# Side-chain swaps in a minibinder for a Cellvibrio roadblock/LC7 protein

The binder covers a surface of the Cellvibrio roadblock/LC7 domain-containing protein where helices and strands form a nonpolar patch, bordered by loops with charged residues. All structures and effects described here come from computation, not from measurement.

Target: MMIEKNDFVIEKSELKNIFSKIFSSCNSIYATLISTTDGHPLVKQSRVNLNESTLAAMTSSCIALGDRIATEVEQNGCELTLIQNTEGYLAIKRVSRKWVITVLADKNVNLGLLLTATKNAAKLLEEELLASIKN

Starting binder: SPLTQREILLMVAIYAMVFRAQGGTEEAFERLLRIAKAQADSPEAFEEIRRRLQAEKEEYLRRRRQ

Co-folded model of the target and the binder:
């Protein structure tokens, strides 16, 4: 389980299953962060040092900009942003109105697999949350 | 925009899951309350979130004693 030990590392929780499925689906994925749309990190799992506070703030700004662009072109709201960088990729996926899941992968990732893994993780998180409030 | 009851319940669910994932510490709980306060759109919404998270914390701690 544990790749890195700090305040945001998953120990034993319902979220461990979601993160395990993401990492097991694609070896090129090396970090995942769940954060709020207003820029607060909630929980991460990462094989590298990750400044989760900075990443959470930046992904919040990215979603906000995406929302403004989507509104400008009459596409409503931003649901997913993919950023392709020289040494890797990140997928930034909205989970309902309040949360964001961000997935980082190295440059050798199968892009379709990254996007599928990210979308499935968001769906599983939402399903887990809905199941927990059923009672 | 105002939080719906469904959104409040989802916030409690995810923050309780994060609390447990972080080992159920007082520090984790206090951090999550600060985040919940920032996201709440009214004192009444925050109080409901706080009350429910407190109950989740107490349940978690009770189970760990077993």
């Amino acid at each position: 389980m544990m790749i890195e030990k700090n305040d945001f590392v998953i120990e034993k929780s319902e979220l461990k299953n979601i993160f395990s499925k993401i990492f097991s689906s694609c070896n090129s994925i090396y970090a995942t962060l769940i954060s709020t749309t207003d820029g607060h990190p909630l929980v991460k799992q990462s094989r590298v040092n990750l400044n989760e506070s900075t990443l959470a703030a930046m992904t919040s700004s990215c979603i906000a900009l995406g929302d403004r662009i989507a509104t400008e072109v009459e596409q409503n709201g931003c649901e997913l942003t993919l950023i392709q960088n020289t040494e890797g990729y990140l997928a930034i996926k909205r989970v309902s109105r309040k949360w964001v899941i961000t997935v980082l992968a190295d440059k050798n990732v199968n892009l379709g697999l990254l996007l599928t893994a990210t979308k499935n993780a968001a769906k599983l998180l939402e399903e887990e949350l809905l199941a927990s409030i059923k009672n | 925009s105002p939080l719906t009851q469904r959104e409040i319940l989802l916030m409690v669910a995810i923050y309780a899951m994060v609390f447990r994932a972080q080992g159920g510490t007082e520090e984790a709980f206090e951090r999550l309350l600060r985040i919940a306060k920032a996201q709440a759109d009214s004192p009444e919404a925050f109080e409901e979130i706080r009350r429910r998270l407190q109950a989740e914390k107490e349940e978690y701690l009770r189970r760990r004693r077993q």

The patch includes target Leu15, Leu42, Trp99, Leu125, Leu129, Leu130 and Ile133, with Glu14, Asp38, Arg97 and Lys98 in the bordering loops. The 66-residue binder lays helix 1 across the patch, while helix 2 meets the target between Thr36 and Leu42. Each variant is built from and compared with the reference, the best design up to that point.

## 1. L3D

The L3D swap, in the binder's N-terminal loop, is predicted to be beneficial. Leu3 only grazes target Arg97 and Lys98, and Asp3 has no lasting partner. Binder Met11 and Asp41 gain contacts with Lys98, the latter a salt bridge, while Ser1 and Pro2 lose their hydrogen bonds to Arg97. Negative charge may suit this basic loop even without direct pairing. The variant becomes the reference.

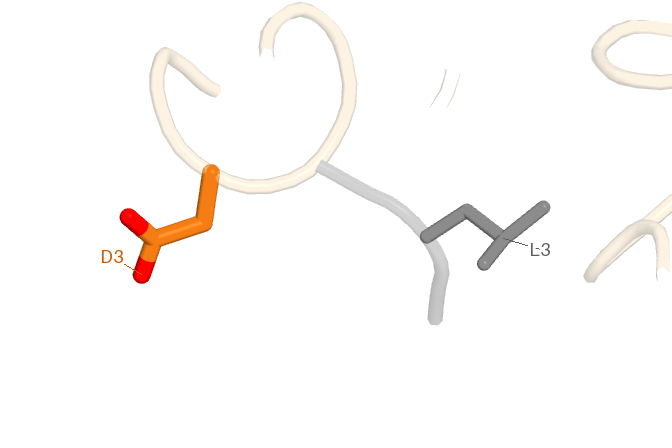
L3D, with the old binder laid onto the new pose, the old side chain gray and the new one orange; target residues, blue in the close-ups, are too distant to be drawn here. The close-ups each come from a single predicted structure, whose polar contacts are dashed; the text follows the consensus of the predictions, so the two can differ.

## 2. R31Y

R31Y, in helix 2, is computed to be neutral. Binder Arg31 hydrogen-bonds to the backbone of target Pro41 and Leu42, and tyrosine keeps only the Pro41 bond. The positive charge appears dispensable, and the reference stands.

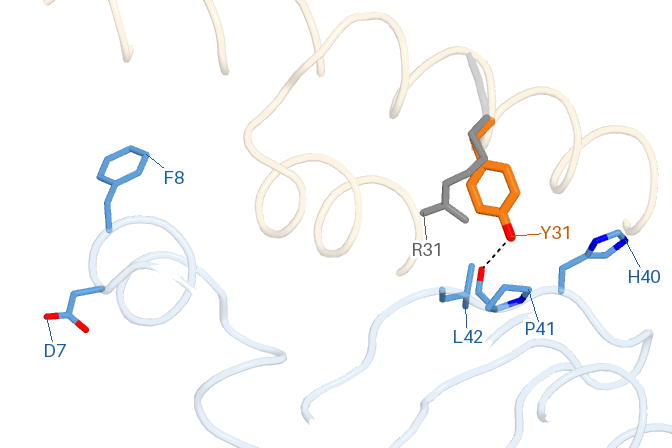
R31Y with target Phe8, His40, Pro41 and Leu42.

## 3. I14Q

With I14Q in helix 1, computed binding holds level. Binder Ile14 lies against target Trp99, Leu125 and Leu129. Glutamine gives up Leu125 but hydrogen-bonds to Ser96, and nearby binder residues both gain and lose contacts. These changes plausibly cancel, and the swap is not kept.

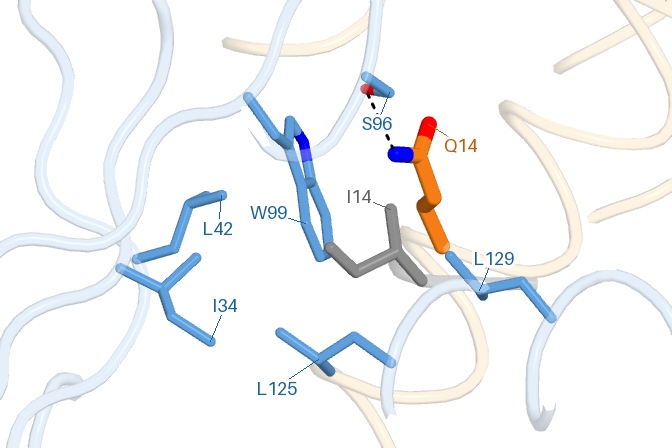
I14Q with target Ser96, Trp99, Leu125 and Leu129.

## 4. I14M

I14M is strongly favored by the calculation. Methionine touches the same target residues as isoleucine: Trp99, Leu125 and Leu129. Binder Tyr15 now rests against Trp99 and hydrogen-bonds to it, although binder Leu10 loses target Leu130. Methionine is unbranched like glutamine but nonpolar like isoleucine, a combination that may let it settle more closely into the patch. This variant is the new reference.

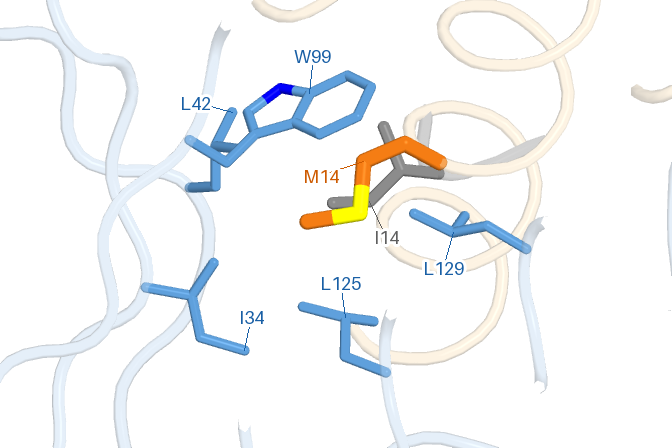
I14M with target Ile34, Leu42, Trp99, Leu125 and Leu129.

## 5. Y15F and L32K

When Y15F and L32K are combined, computed binding goes down sharply. In helix 1, Phe15 still contacts target Leu42 and Trp99 but lacks the hydroxyl that bonded to Trp99. In helix 2, Leu32 brushes target Leu42, whereas lysine finds no regular partner. Binder Arg31 and Gln39 also each lose a hydrogen bond to the target backbone. Either swap could be responsible, and both are discarded.

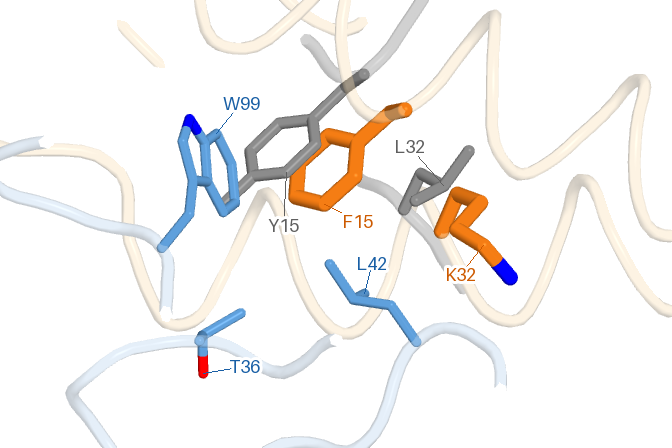
Y15F and L32K with target Thr36, Leu42 and Trp99.

## 6. E7D

The E7D swap in helix 1 is predicted to be neutral. Aspartate forms the same salt bridge with target Arg97 as glutamate, probably because the flexible arginine can accommodate a shorter partner. The reference keeps Glu7.

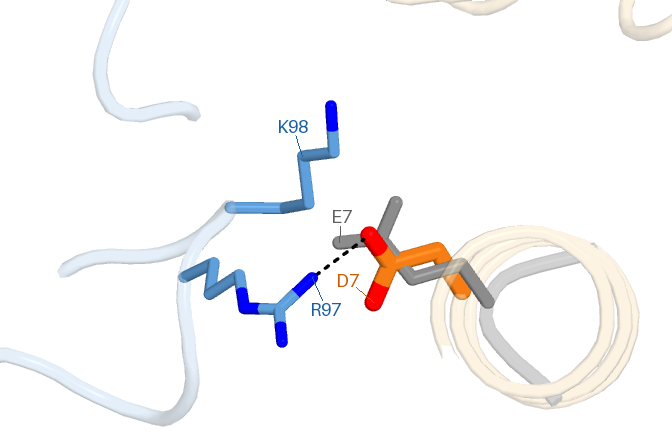
E7D with target Arg97 and Lys98.

## 7. L10M

L10M leaves computed binding essentially unchanged. Binder Leu10, in helix 1, contacts target Trp99, Leu129 and Ile133, and methionine retains all but Ile133. This nonpolar site seems tolerant of a different shape. The swap is not adopted.

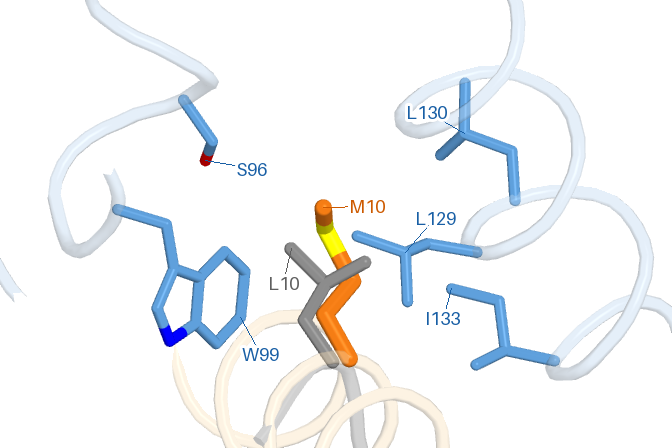
L10M with target Trp99, Leu129, Leu130 and Ile133.

## 8. L10Y

The calculation neither favors nor disfavors L10Y. Tyrosine keeps the leucine's contacts with target Trp99, Leu129 and Ile133 and adds Leu130. There appears to be room for a ring, but covering more surface brings no predicted gain, so Leu10 stays.

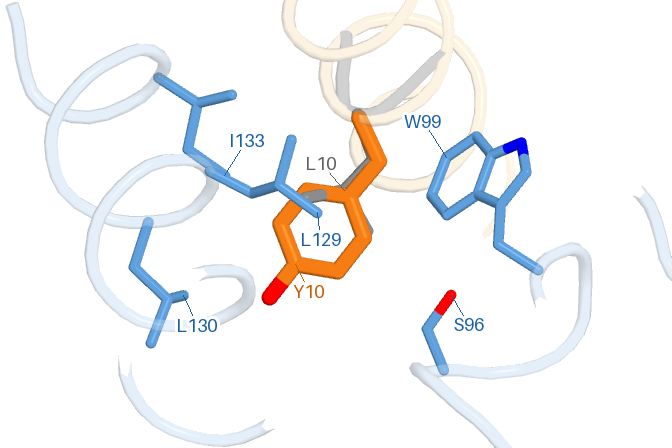
L10Y with target Trp99, Leu129, Leu130 and Ile133.

## 9. A21F and Q39H

Together, A21F and Q39H are computed to be neutral. In helix 1, Ala21 makes a backbone hydrogen bond with target Glu11, while Phe21 instead reaches target Leu15, Lys16, Phe19 and Val43. In helix 2, His39 preserves Gln39's contacts with target Thr36 and Lys98, loses a bond to the Lys98 backbone, and adds Thr37, Asp38 and Trp99. Binder Tyr15 loses its hydrogen bond to Trp99. Opposing effects may be hidden in the pair, which is not retained.

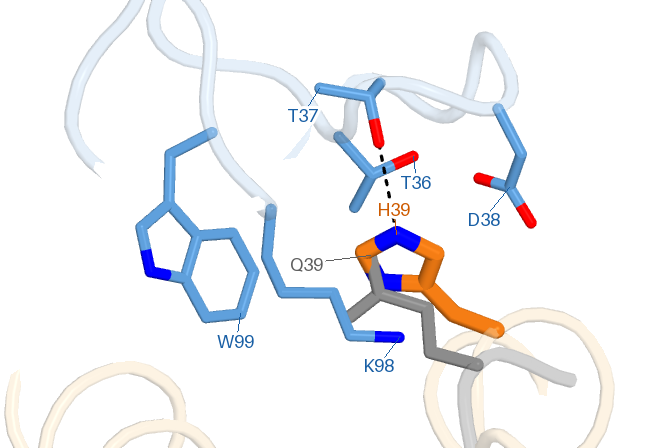
Q39H with target Thr36, Thr37, Asp38, Lys98 and Trp99.

## 10. L9V

L9V, in helix 1, has no clear effect on computed binding. Valine contacts target Ile133 as leucine does, and binder Ala13 picks up target Leu129. A smaller nonpolar residue seems sufficient at this edge. The reference is unchanged.

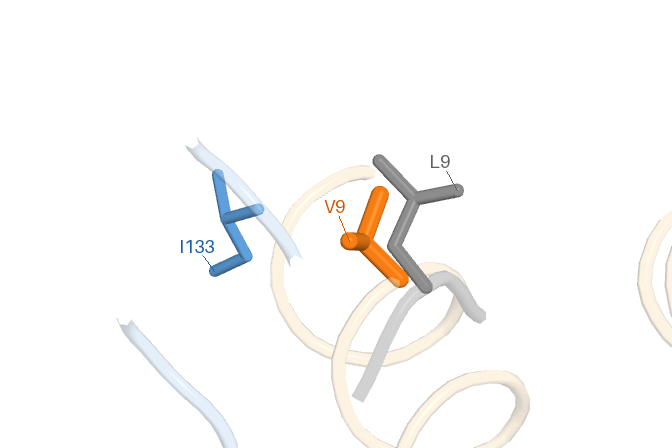
L9V with target Ile133.

## 11. R6E and A21I

With R6E and A21I, both in helix 1, computed binding goes up. Arg6 only skims target Leu130 and Ile133, whereas Glu6 lies against Leu130. Ile21 trades alanine's backbone bond with target Glu11 for contacts with target Val9, Ser13 and Leu15. Binder Asp3 now forms salt bridges with Arg97 and Lys98, though binder Met17 loses target Glu128 and Leu129. Added nonpolar contact and a more negative N-terminal end could each contribute. Both swaps enter the reference.

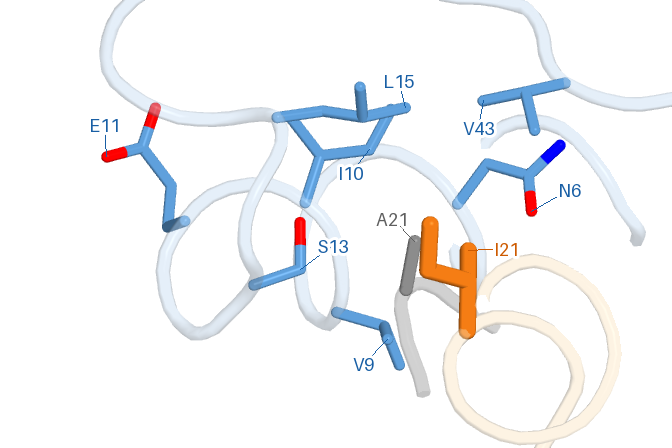
A21I with target Val9, Glu11, Ser13, Leu15 and Val43.

## 12. Q22E and Q39E

The pairing of Q22E with Q39E is predicted to be deleterious. Binder Gln22, in helix 1, hydrogen-bonds to the backbone of target Leu42, a bond lost with glutamate, which has no side-chain donor. Glu39 bonds to target Thr36 but loses the bond to Thr37 and one to the Lys98 backbone, and it sits near the like-charged Asp38. Both replace a useful amide, so this variant cannot apportion the loss. Neither is kept.

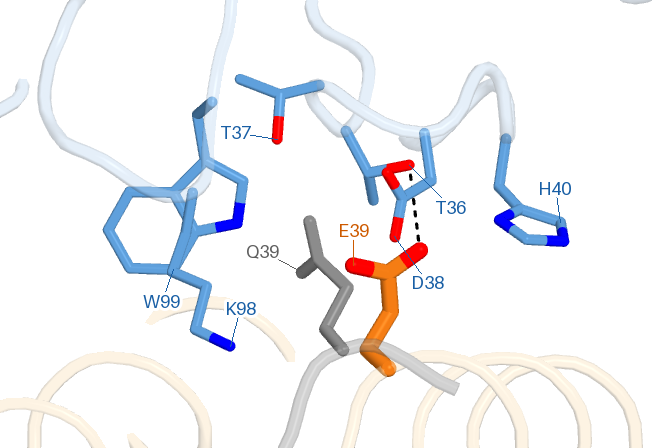
Q39E with target Thr36, Thr37, Asp38 and Lys98.

## 13. M17A and I21A

M17A with I21A is disfavored by the calculation. In helix 1, Ala17 still touches target Glu14 and Leu15, but Ala21 has only glancing contacts where isoleucine met target Val9, Ser13 and Leu15. Binder Tyr15 also loses its hold on Trp99. Reduced nonpolar bulk near target Leu15 is a likely cause, though neither position is tested alone. The reference stands.

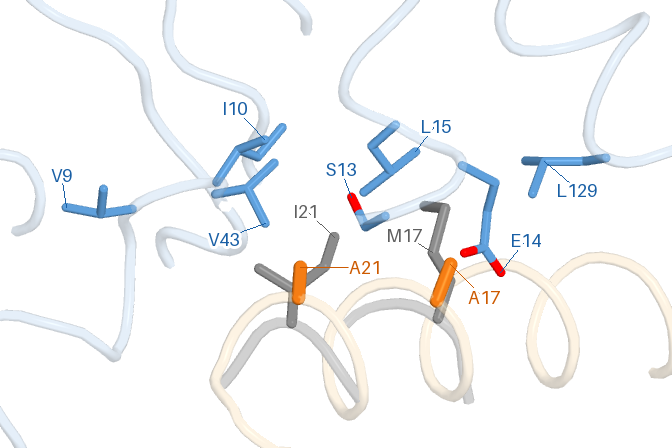
M17A and I21A with target Val9, Ser13, Glu14 and Leu15.

## 14. L10E and V18R

L10E and V18R together are computed to be highly unfavorable. In the reference, binder Leu10 contacts target Trp99, Leu129, Leu130 and Ile133, and binder Val18 contacts Leu42 and Val43. The variant cannot be placed reliably on the target, so its contacts are unknown. Burying charges at these nonpolar helix 1 sites would be costly, which probably explains the result. The pair is discarded.

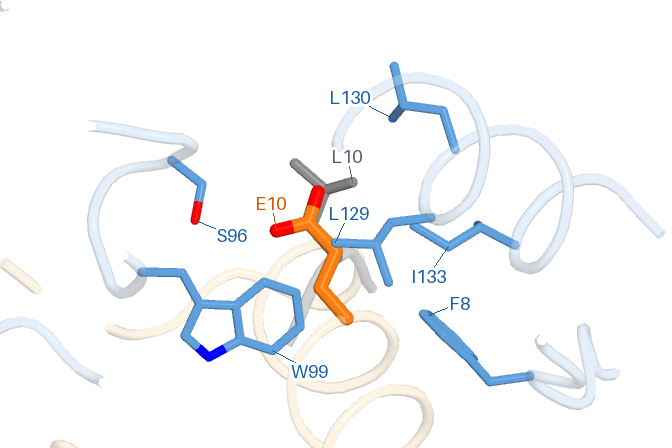
L10E with target Trp99, Leu129, Leu130 and Ile133.

## 15. M17L and D41R

Combining M17L and D41R is predicted to be neutral. Leu17 keeps target Leu15 but loses Glu14. In the loop after helix 2, Asp41's salt bridges with target Arg97 and Lys98 give way to an arginine that lies against Arg97, close to both positive charges. Binder Ser1 regains a hydrogen bond to Arg97. The contacts do not fully explain why the charge reversal is tolerated. Neither swap is carried forward.

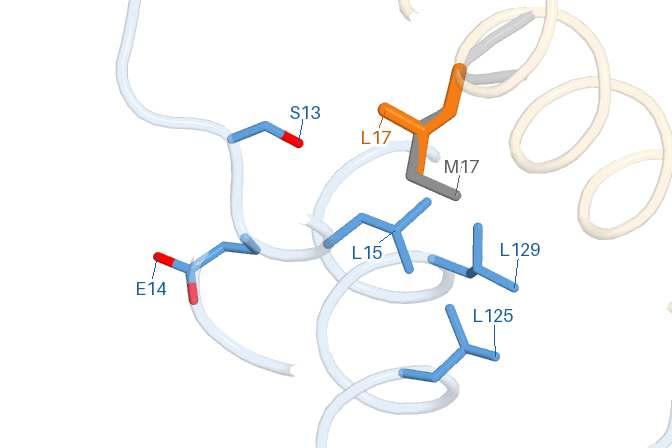
M17L with target Ser13, Glu14, Leu15 and Leu129.

## 16. R31Q and Q39H

Computed binding goes down with R31Q and Q39H in helix 2. Gln31 loses arginine's hydrogen bond to the backbone of target Pro41. His39 keeps glutamine's bonds to target Thr37 and Lys98 and adds contacts with Asp38 and Trp99, while binder Leu10 and Tyr15 each lose an interaction with Trp99. Since the neutral Tyr31 kept the Pro41 bond, its loss is a plausible cause, but His39 may contribute. The reference is retained.

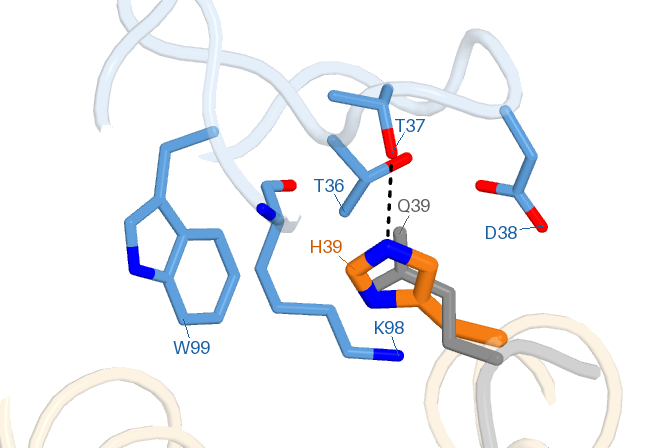
Q39H with target Thr36, Thr37, Asp38, Lys98 and Trp99.

## 17. E7Q

E7Q is computed to be neutral. The salt bridge from binder Glu7 to target Arg97 disappears, but glutamine still lies along Arg97 and hydrogen-bonds to target Ser96. A polar contact apparently serves as well as a charge here. Glu7 remains in the reference.

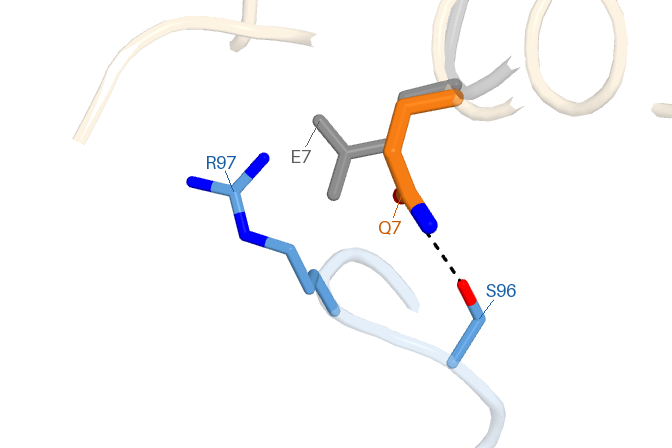
E7Q with target Ser96 and Arg97.

## 18. Q39E

On its own, Q39E is strongly disfavored by the calculation. Glutamate again gains a hydrogen bond to target Thr36 while losing the bond to Thr37 and one to the Lys98 backbone. Binder Tyr15 also loses Trp99. The likely costs are a missing donor and repulsion from target Asp38. This swap could account for the loss in variant 12, although the contacts do not explain why that pair fares less badly. It is not kept.

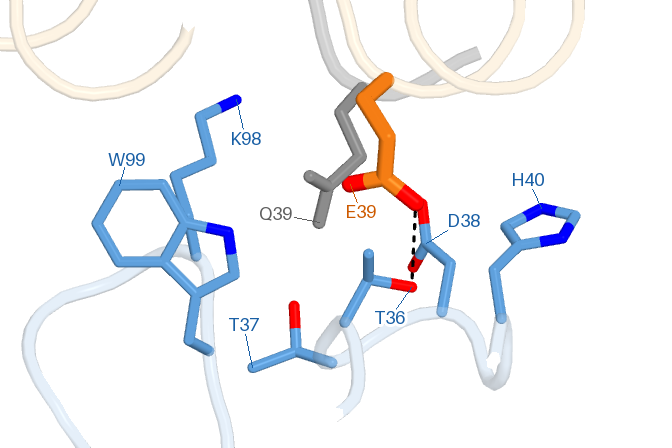
Q39E with target Thr36, Thr37, Asp38, His40 and Lys98.

## 19. A13N

For A13N in helix 1, the predicted effect is negligible. Binder Ala13 only skirts target Leu129, Ser132 and Ile133, while asparagine bonds to the Leu129 backbone and touches Ser132. A hydrogen bond at the rim may merely replace one with water. The reference keeps alanine.

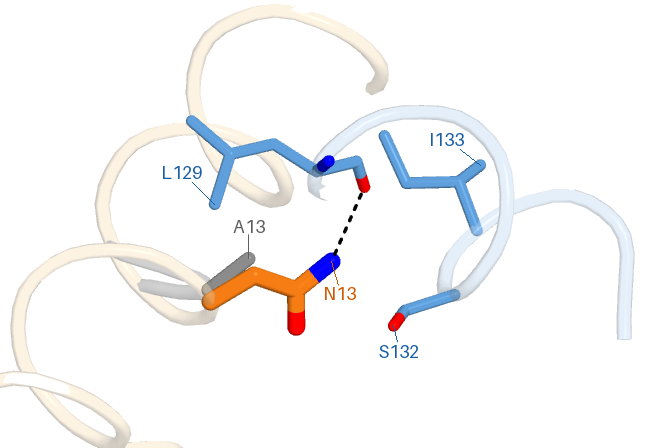
A13N with target Leu129, Ser132 and Ile133.

## The best design

Variant 11 is the best overall, carrying L3D, R6E, I14M and A21I. Its interface is modelled with confidence, and its computed binding is far above that of the start.

Final binder: SPDTQEEILLMVAMYAMVFRIQGGTEEAFERLLRIAKAQADSPEAFEEIRRRLQAEKEEYLRRRRQ

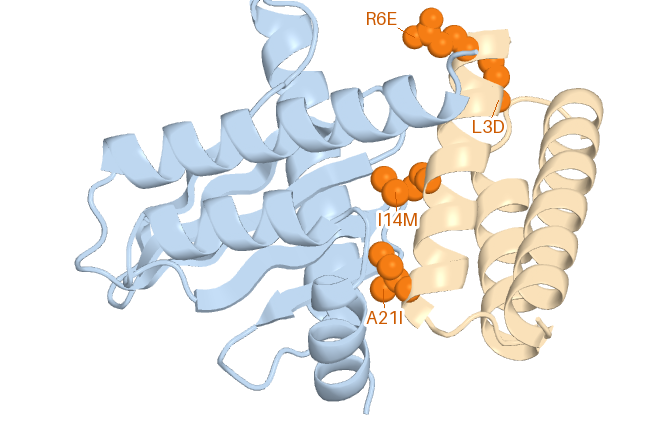
The final complex, with the target pale blue, the binder pale orange and side chains that differ from the start as orange spheres.

## What the predictions favor

The predictions favor a nonpolar face on helix 1, formed by binder positions 10, 14, 17, 18 and 21. Methionine at 14, against target Trp99, Leu125 and Leu129, gives the largest single-swap gain. Position 10 accepts leucine, methionine or tyrosine. Tyr15 beside target Trp99 and Ile21 beside target Leu15 are worth retaining, though the evidence for both comes from paired swaps. Charges at 10 and 18 together, or alanines at both 17 and 21, are disfavored.

Around this face, the calculations favor an uncharged hydrogen-bond donor at binder position 39 and strongly disfavor glutamate there, next to target Asp38. More tentatively, they favor a residue at 31 long enough to bond to the backbone of target Pro41. Aspartate is preferred to leucine at binder position 3, near target Arg97 and Lys98, but the salt bridges from binder positions 7 and 41 appear replaceable, and the swaps at rim positions 9 and 13 make little predicted difference.